Student: The target is a VRR-NUC domain-containing protein from Bacteroidales.
Target sequence: MAELESKIQARIIKRLEAQGYYVVKLILTNKNGIPDLLILKNGKAFFVEVKRPGEKPRPLQEYRMNELRELGFICEVWKE
Starting antibody Fv, numbered sequentially along each chain: VH: EVQLVESGGGLVQPGGSLRLSCAASGYSFRTYAIHWVRQAPGKGLEWIGGINPVTGNAIFSPKFKGRFTISADTSKNTAYLQMNSLRAEDTAVYYCARQSDSSALAYWGQGTLVTVSS VL: DIQMTQSPSSLSASVGDRVTITCRASSSDIMTYIHWYQQKPGKAPKLLIYSADDLASGVPSRFSGSRSGTDFTLTISSLQPEDFATYYCQQFYLEFMPSTFGQGTKVEIK

Here is the predicted structure of the unmutated complex.
């Protein structure tokens, strides 16, 4: 049975916060396809796109990740 | 097509220095990190470090910190590995590799041989 | 940093055998990802499996990966002649964190 992506996101957020990261869930922005999570610690920031197992980023999501990478930010795809 | 081509390997004396180049093509150089991995004859793979080509920030295996530096020149689509104070145990094939969205090393160069010998 | 202990260091197998290779991480952190590579003599490594269980492009379906706690497994369901090679696992957490490879597993013809 497929688990909801939002449940996977909540689990990831909780684990990151337990490790001292400050996590912002990006829900409504002016950039369609932006990664789900913005993760902050010690003056550093990175982005995570959360996918269910077997799923891949949509073309618009890949485009947004590449834009952020061109600005020097880490963008990764996580599935659990 | 993504291609990575290493160059600059050769024979060098102990205590010497050498700079390796990794010329990248077939993708936007600024969008993925470049990593250096080496393999001594008959031995396994050893991760050296990686670089964010936009910020110039490099991360190293603790083993190489202080002797090796990694840089990138986005105008030439090229990453570099500067190796100083070379020792016989640094003899190896040196690969560059490009990171993917999942942090895996999806693309590799052919490698360049560095021999450190008197 | 995270250490990767790969086993066995070598094995002999026949065409058609099921082959299993294990990589153990020293940390159970959720953000630890394991990738698997194949390397033939004189060639650069080739990515087989990323993020523990996703097949890289063009990799045959006889290859699979799995995770149980800190144990990561590469399985070849029916060994083919072209699968005789050395296999490496690699952990990579975040771009800012050091990476490490396992010591390798050489798969030889019996």
């Amino acid at each position: 049975m497929a688990e909801l992506e939002s449940k996977i996101q909540a689990r990831i957020i909780k684990r990151l916060e337990a490790q001292g990261y400050y996590v912002v869930k990006l829900i409504l922005t002016n950039k369609n396809g932006i990664p789900d999570l913005l993760i902050l610690k010690n003056g550093k920031a990175f982005f995570v796109e959360v996918k269910r197992p077997g799923e891949k980023p949509r073309p618009l999501q890949e485009y947004r990740m590449n834009e952020l990478r061109e600005l020097g930010f880490i963008c990764e795809v996580w599935k659990e | 097509e993504v291609q990575l081509v290493e160059s600059g390997g050769g024979l060098v004396q102990p205590g010497g220095s050498l700079r390796l180049s990794c010329a990248a093509s077939g993708y936007s150089f600024r969008t993925y990190a470049i990593h250096w991995v080496r393999q001594a004859p008959g031995k396994g793979l050893e991760w050296i470090g990686g670089i964010n080509p936009v910020t110039g920030n490099a991360i190293f295996s603790p083993k190489f910190k202080g002797r090796f530096t990694i840089s990138a020149d986005t105008s030439k689509n090229t990453a570099y590995l500067q190796m100083n104070s070379l020792r016989a145990e640094d003899t190896a094939v040196y690969y560059c590799a490009r990171q993917s969205d999942s942090s895996a090393l999806a693309y590799w160069g052919q490698g360049t041989l560095v021999t450190v010998s008197s | 940093d995270i250490q990767m202990t790969q086993s066995p260091s070598s094995l002999s197998a026949s065409v058609g055998d099921r082959v299993t290779i294990t990589c153990r991480a020293s940390s159970s952190d959720i953000m630890t990802y394991i990738h698997w590579y194949q390397q033939k003599p004189g060639k650069a490594p080739k990515l087989l499996i990323y993020s523990a269980d996703d097949l890289a492009s063009g990799v045959p379906s006889r290859f699979s990966g799995s995770r149980s706690g800190t144990d990561f497994t590469l399985t070849i369901s029916s060994l083919q002649p072209e699968d005789f090679a050395t296999y490496y696992c690699q952990q990579f957490y975040l771009e800012f964190m050091p990476s490490t490879f396992g010591q390798g597993t050489k798969v030889e013809i019996k």

Tutor: All structures and binding effects here are computational predictions, not experimental measurements.

Student: Does the variant with heavy-chain S28N and light-chain Y50F lose affinity?

Tutor: No, it gains predicted affinity and becomes the parent sequence. Asn28 in CDR-H1 keeps serine's hydrogen bond to target Glu70, while framework Phe50, like tyrosine, only grazes target Lys79. These contacts don't explain the gain.

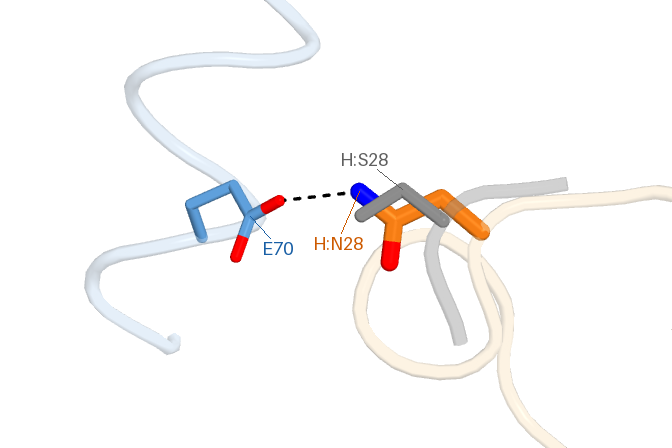
Heavy-chain S28N beside target Glu70, with the old side chain gray, the new one orange and the target blue. The close-ups each come from a single predicted structure, whose polar contacts are dashed; the text follows the consensus of the predictions, so the two can differ.

Student: Does heavy-chain T31P tend to improve or spoil binding?

Tutor: It tends to spoil predicted binding. In CDR-H1, proline retains threonine's packing against target Arg69 and Glu70 but loses Asn66. Two light-chain links to target Lys79 also disappear.

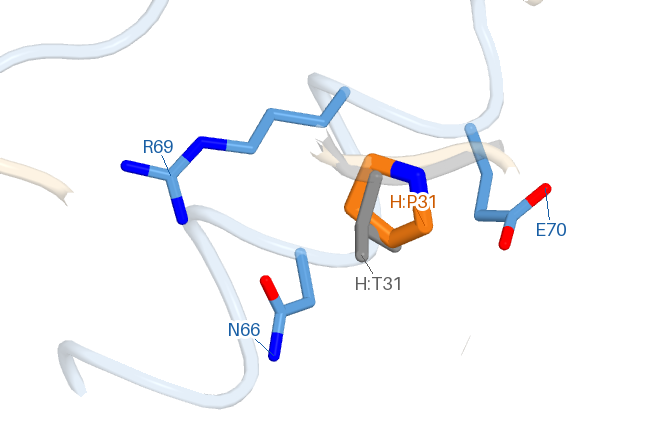
Heavy-chain T31P with target Asn66, Arg69 and Glu70.

Student: Say we introduce heavy-chain Y32E/T55N and light-chain S51Y. Gain, loss, or no real change?

Tutor: A large predicted loss. In the parent sequence, heavy-chain Tyr32 lies near target Glu62, heavy-chain Thr55 rests on target Gly72, and light-chain Ser51 hydrogen-bonds through its backbone to target Lys79. The variant has no reliable pose to compare.

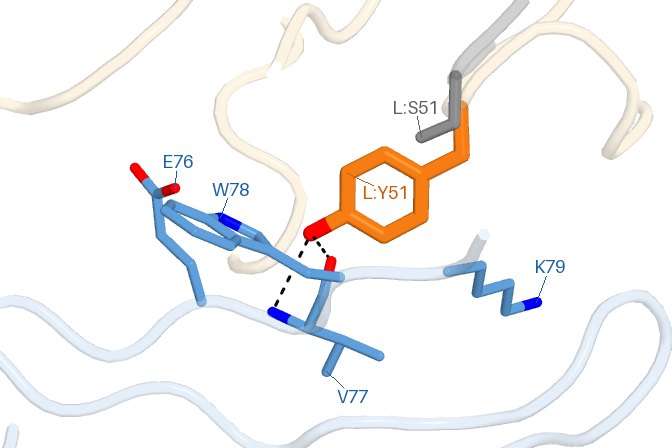
Light-chain S51Y with target Trp78 and Lys79.

Student: Does light-chain Y33W/D54G cost affinity?

Tutor: Yes, predicted affinity falls. Trp33 in CDR-L1 loses tyrosine's hydrogen bond and packing with target Trp78, and Gly54 in CDR-L2 gives up a salt bridge to target Lys79. Either could be responsible.

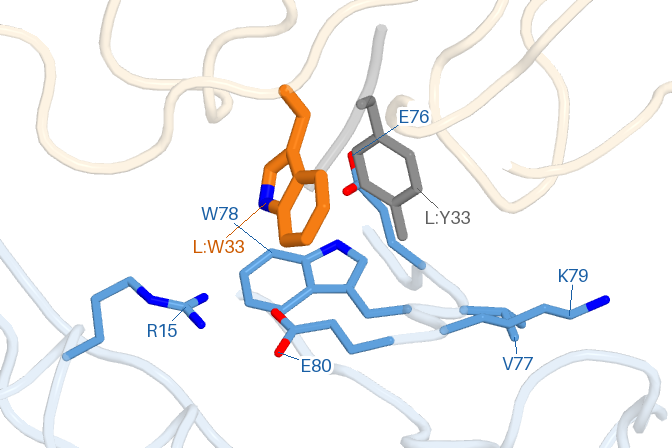
Light-chain Y33W with target Trp78, Lys79 and Glu80.

Student: Would heavy-chain Y32E/S102M with light-chain Y33F improve or spoil binding?

Tutor: It is predicted to spoil it badly, and no dependable pose emerges. Heavy-chain Glu32 might repel target Glu62, and light-chain Phe33 lacks the hydroxyl for bonding to target Trp78, but neither effect is isolated.

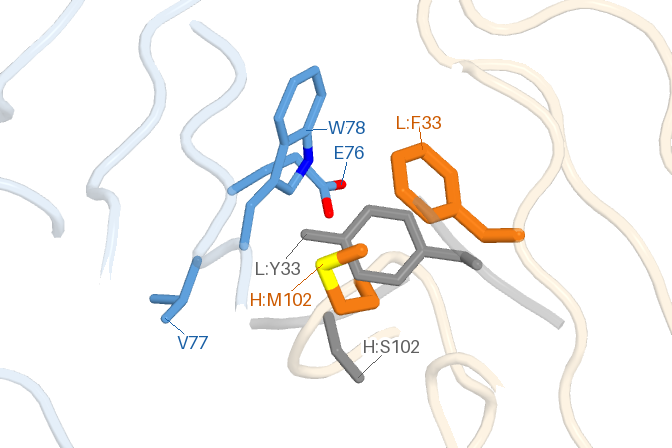
Light-chain Y33F and heavy-chain S102M with target Val77 and Trp78.

Student: Take heavy-chain D101E/S103T with light-chain D54T. Gain, loss, or neither?

Tutor: A large computed loss. All three original residues make polar contacts: heavy-chain Asp101 with target Arg69, heavy-chain Ser103 with target Glu76, and light-chain Asp54 with target Lys79. Their replacements cannot be placed reliably.

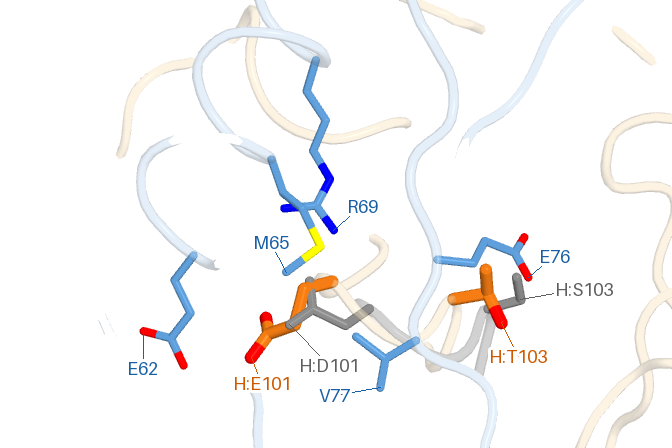
Heavy-chain D101E/S103T with target Arg69, Glu76 and Val77.

Student: Is affinity lost with heavy-chain V54T and light-chain L94F/F96R?

Tutor: Yes, predicted affinity drops sharply. Val54 in CDR-H2 ordinarily sits against target Glu70 and Gly72, while Leu94 and Phe96 in CDR-L3 cover target Tyr21 and Phe46. Disrupted packing is plausible, though the variant's pose is uncertain.

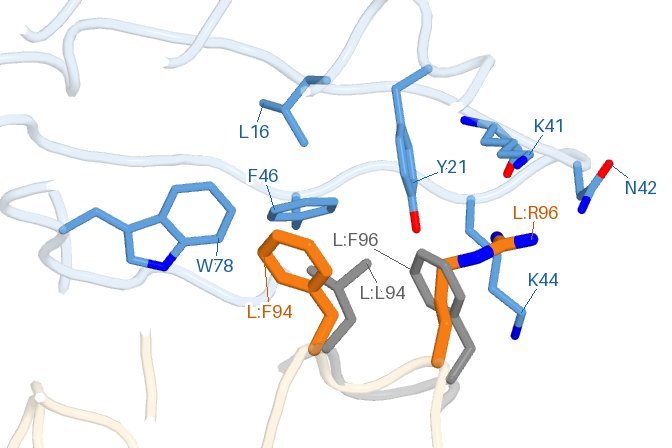
Light-chain L94F/F96R laid onto the parent sequence's pose, near target Tyr21, Phe46 and Trp78.

Student: Does heavy-chain R30K with light-chain L94R/M97Q help or hurt?

Tutor: It helps predicted binding, and all three substitutions carry forward. Heavy-chain Lys30 loses arginine's salt bridge to target Glu70. Light-chain Arg94 keeps target Trp78 and trades Tyr21 and Phe46 for Glu76, whose charge may suit it. Light-chain Gln97 makes no steady contact, but light-chain Ile30 gains packing on target Ile12 and Trp78. No single substitution can take credit.

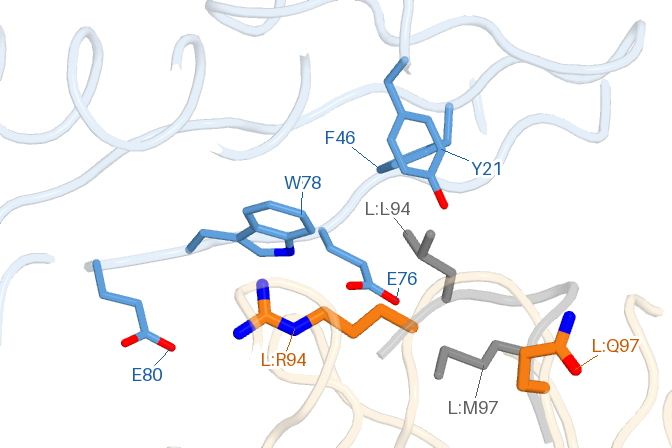
Light-chain L94R/M97Q with target Phe46, Glu76 and Trp78.

Student: Say we make heavy-chain N28H. Gain, loss, or no real change?

Tutor: A large predicted loss. Histidine loses the hydrogen bond to target Glu70 that both serine and asparagine make, suggesting that a small polar side chain fits better than a ring.

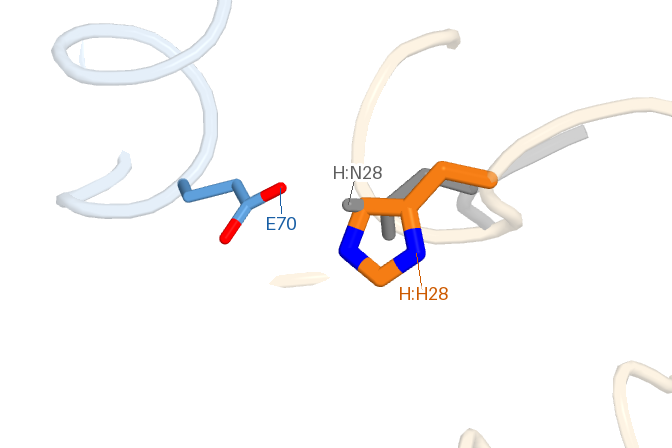
Heavy-chain N28H beside target Glu70.

Student: Does heavy-chain T31D/N52Q/V54W lose affinity?

Tutor: Yes, the predicted loss is large, with no trustworthy pose. Asp31 may bring negative charge near target Glu70. The larger Gln52 and Trp54 may fit poorly around target Gly72, where asparagine bonds to the backbone and valine packs.

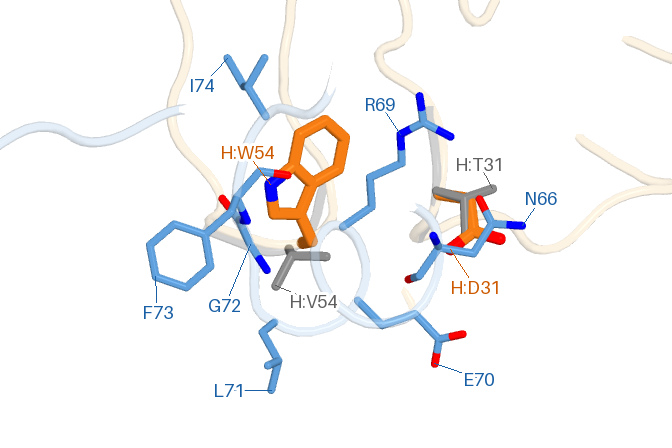
Heavy-chain T31D/V54W laid onto the parent sequence's pose, near target Asn66, Glu70 and Gly72.

Student: Would heavy-chain D101E with light-chain S51R/D54N improve or spoil binding?

Tutor: It spoils modelled binding considerably. Heavy-chain Glu101 loses the salt bridge to target Arg69. Light-chain Arg51 gains one with target Glu80, but light-chain positions 53 and 54 both lose theirs with target Lys79.

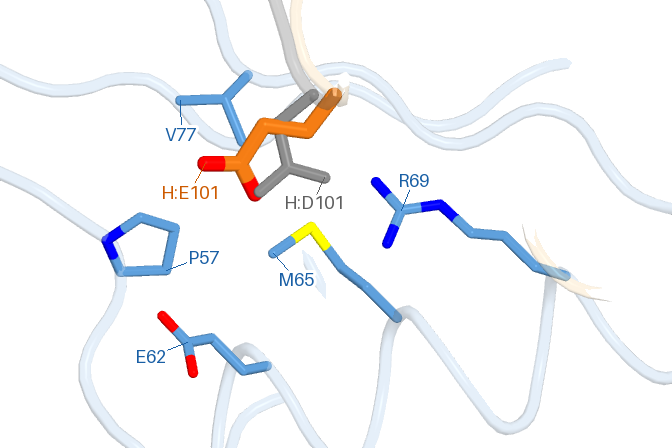
Heavy-chain D101E with target Glu62, Arg69 and Val77.

Student: Say we combine heavy-chain S103G with light-chain Y33A/D54H. Gain, loss, or neither?

Tutor: A large predicted loss. The substitutions remove the heavy-chain hydroxyl that bonds to target Glu76, the light-chain ring resting on target Glu80, and the light-chain carboxylate paired with target Lys79. The pose is too uncertain to show what replaces those contacts.

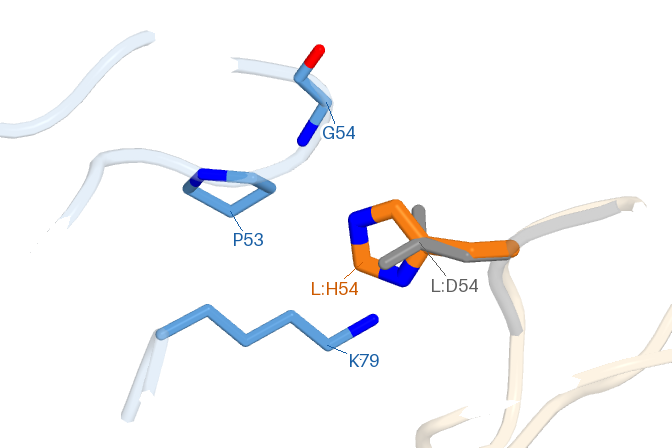
Light-chain D54H laid onto the parent sequence's pose, near target Pro53, Gly54 and Lys79.

Student: Does heavy-chain D101E alone lose affinity?

Tutor: Yes, predicted affinity falls steeply. This CDR-H3 residue keeps its backbone hydrogen bond and packing with target Val77 but loses the bridge to Arg69. The extra methylene probably misplaces the carboxylate. Heavy-chain Tyr32 also loses its hydrogen bond to target Arg69, and two light-chain links to target Lys79 go.

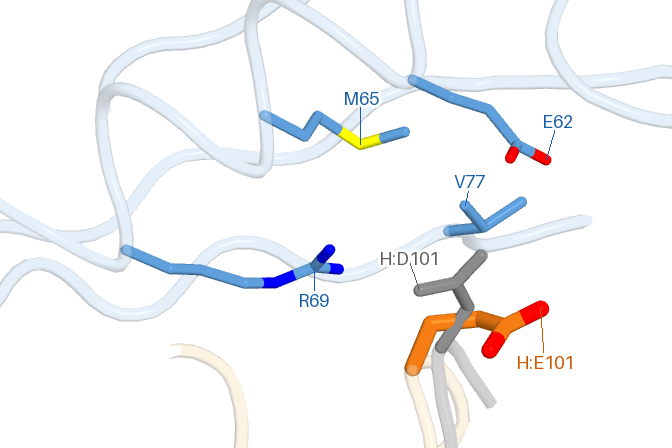
Heavy-chain D101E with target Glu62, Met65, Arg69 and Val77.

Student: Does heavy-chain S102T with light-chain Y33V/F50Y tend to improve or spoil binding?

Tutor: It tends to improve predicted binding, and this becomes the parent sequence. Heavy-chain Thr102 only brushes target Val77, as serine does, and light-chain Val33 gives up packing on target Glu80. The restored light-chain Tyr50 lies near target Gly54, whose backbone gains a hydrogen bond with light-chain Asp54. That bond may help, but two others are lost, so the contacts don't settle the cause.

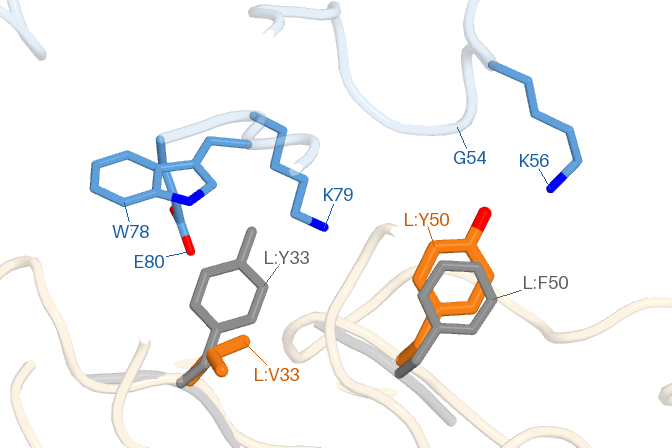
Light-chain Y33V/F50Y with target Gly54, Lys79 and Glu80.

Student: Say we engineer in light-chain V33H/Y93D/R94L. Gain, loss, or no real change?

Tutor: A computed loss. His33 packs against target Trp78, and Asp93, like tyrosine, makes no lasting contact. Leu94 adds packing on target Phe46 and Glu76 but lacks arginine's hydrogen bond to the target Glu80 backbone. CDR-L1 also loses hydrogen bonds to target Arg15 and Gln19, which may outweigh the added packing.

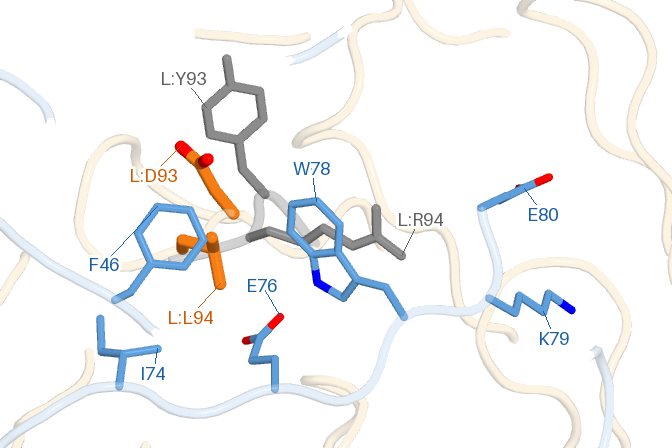
Light-chain Y93D/R94L with target Phe46, Glu76, Trp78 and Glu80.

Student: Does heavy-chain D101M with light-chain I30F/E95F lose affinity?

Tutor: No, predicted affinity is roughly preserved, and the parent sequence stays. Heavy-chain Met101 loses the bridge to target Arg69, but it removes the like charge beside target Glu62, packs against Pro57 and Met65, and keeps the backbone bond to Val77. Light-chain Phe30 loses target Ile12 and Gln19, while light-chain Phe95 spreads over a hydrophobic patch including target Tyr21, Phe46 and Trp78. Gains and losses may cancel.

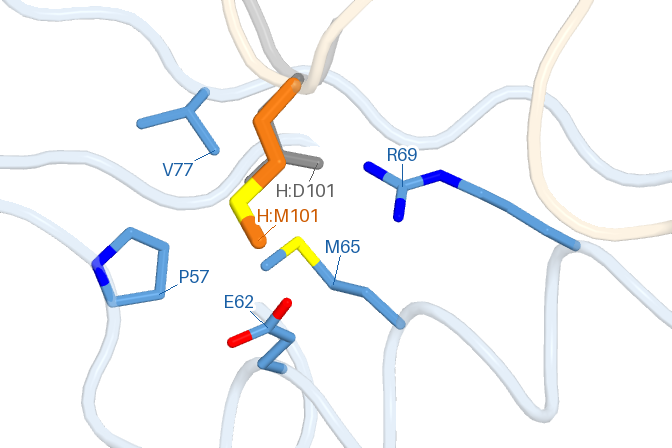
Heavy-chain D101M with target Pro57, Glu62, Met65, Arg69 and Val77.

Student: Would light-chain P98I improve or spoil binding?

Tutor: It improves predicted binding and is kept. Neither side chain at this CDR-L3 position makes steady contact, so the effect is probably indirect, perhaps through freeing the loop from proline's constraint. Nearby, light-chain Glu95 leaves target Phe46 and Glu76 to hydrogen-bond and pack with target Tyr21.

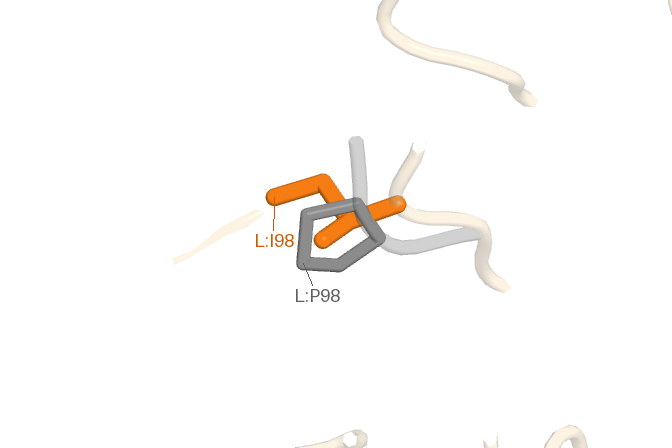
Light-chain P98I, with no target residue close enough to be drawn.

Student: Which design is best overall?

Tutor: That last one, predicted to bind far better than the start, with a confidently modelled interface. It carries heavy-chain S28N/R30K/S102T and light-chain Y33V/L94R/M97Q/P98I.
Final sequence: VH: EVQLVESGGGLVQPGGSLRLSCAASGYNFKTYAIHWVRQAPGKGLEWIGGINPVTGNAIFSPKFKGRFTISADTSKNTAYLQMNSLRAEDTAVYYCARQSDTSALAYWGQGTLVTVSS VL: DIQMTQSPSSLSASVGDRVTITCRASSSDIMTVIHWYQQKPGKAPKLLIYSADDLASGVPSRFSGSRSGTDFTLTISSLQPEDFATYYCQQFYREFQISTFGQGTKVEIK

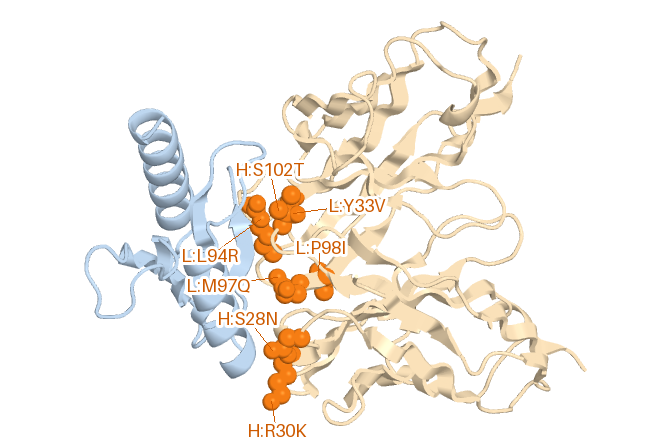
The final complex, with the target pale blue, the binder pale orange and the side chains that differ from the start as orange spheres.

Student: What does this target want from a binder?

Tutor: On the heavy chain, the predictions favor a small hydrogen-bonding residue at 28 for target Glu70, Thr31 against target Asn66, Tyr32 for target Glu62 and Arg69, and compact Asn52, Val54 and Thr55 around target Gly72. Heavy-chain Asp101 bridges to target Arg69 and pairs backbones with target Val77; methionine is tolerated there, at least alongside other substitutions.

On the light chain, they favor acidic Asp53 and Asp54 around target Lys79, with small Ser51 beside them. Hydrophobic Ile30 and Met31, together with Arg94, cover target Trp78, and isoleucine is preferred to proline at 98.

The clearest things to avoid are heavy-chain His28, Pro31 and Glu101, each predicted to weaken binding alone. Heavy-chain Glu32 and every replacement tried for light-chain Asp54 also fare poorly, though they appear only in combinations.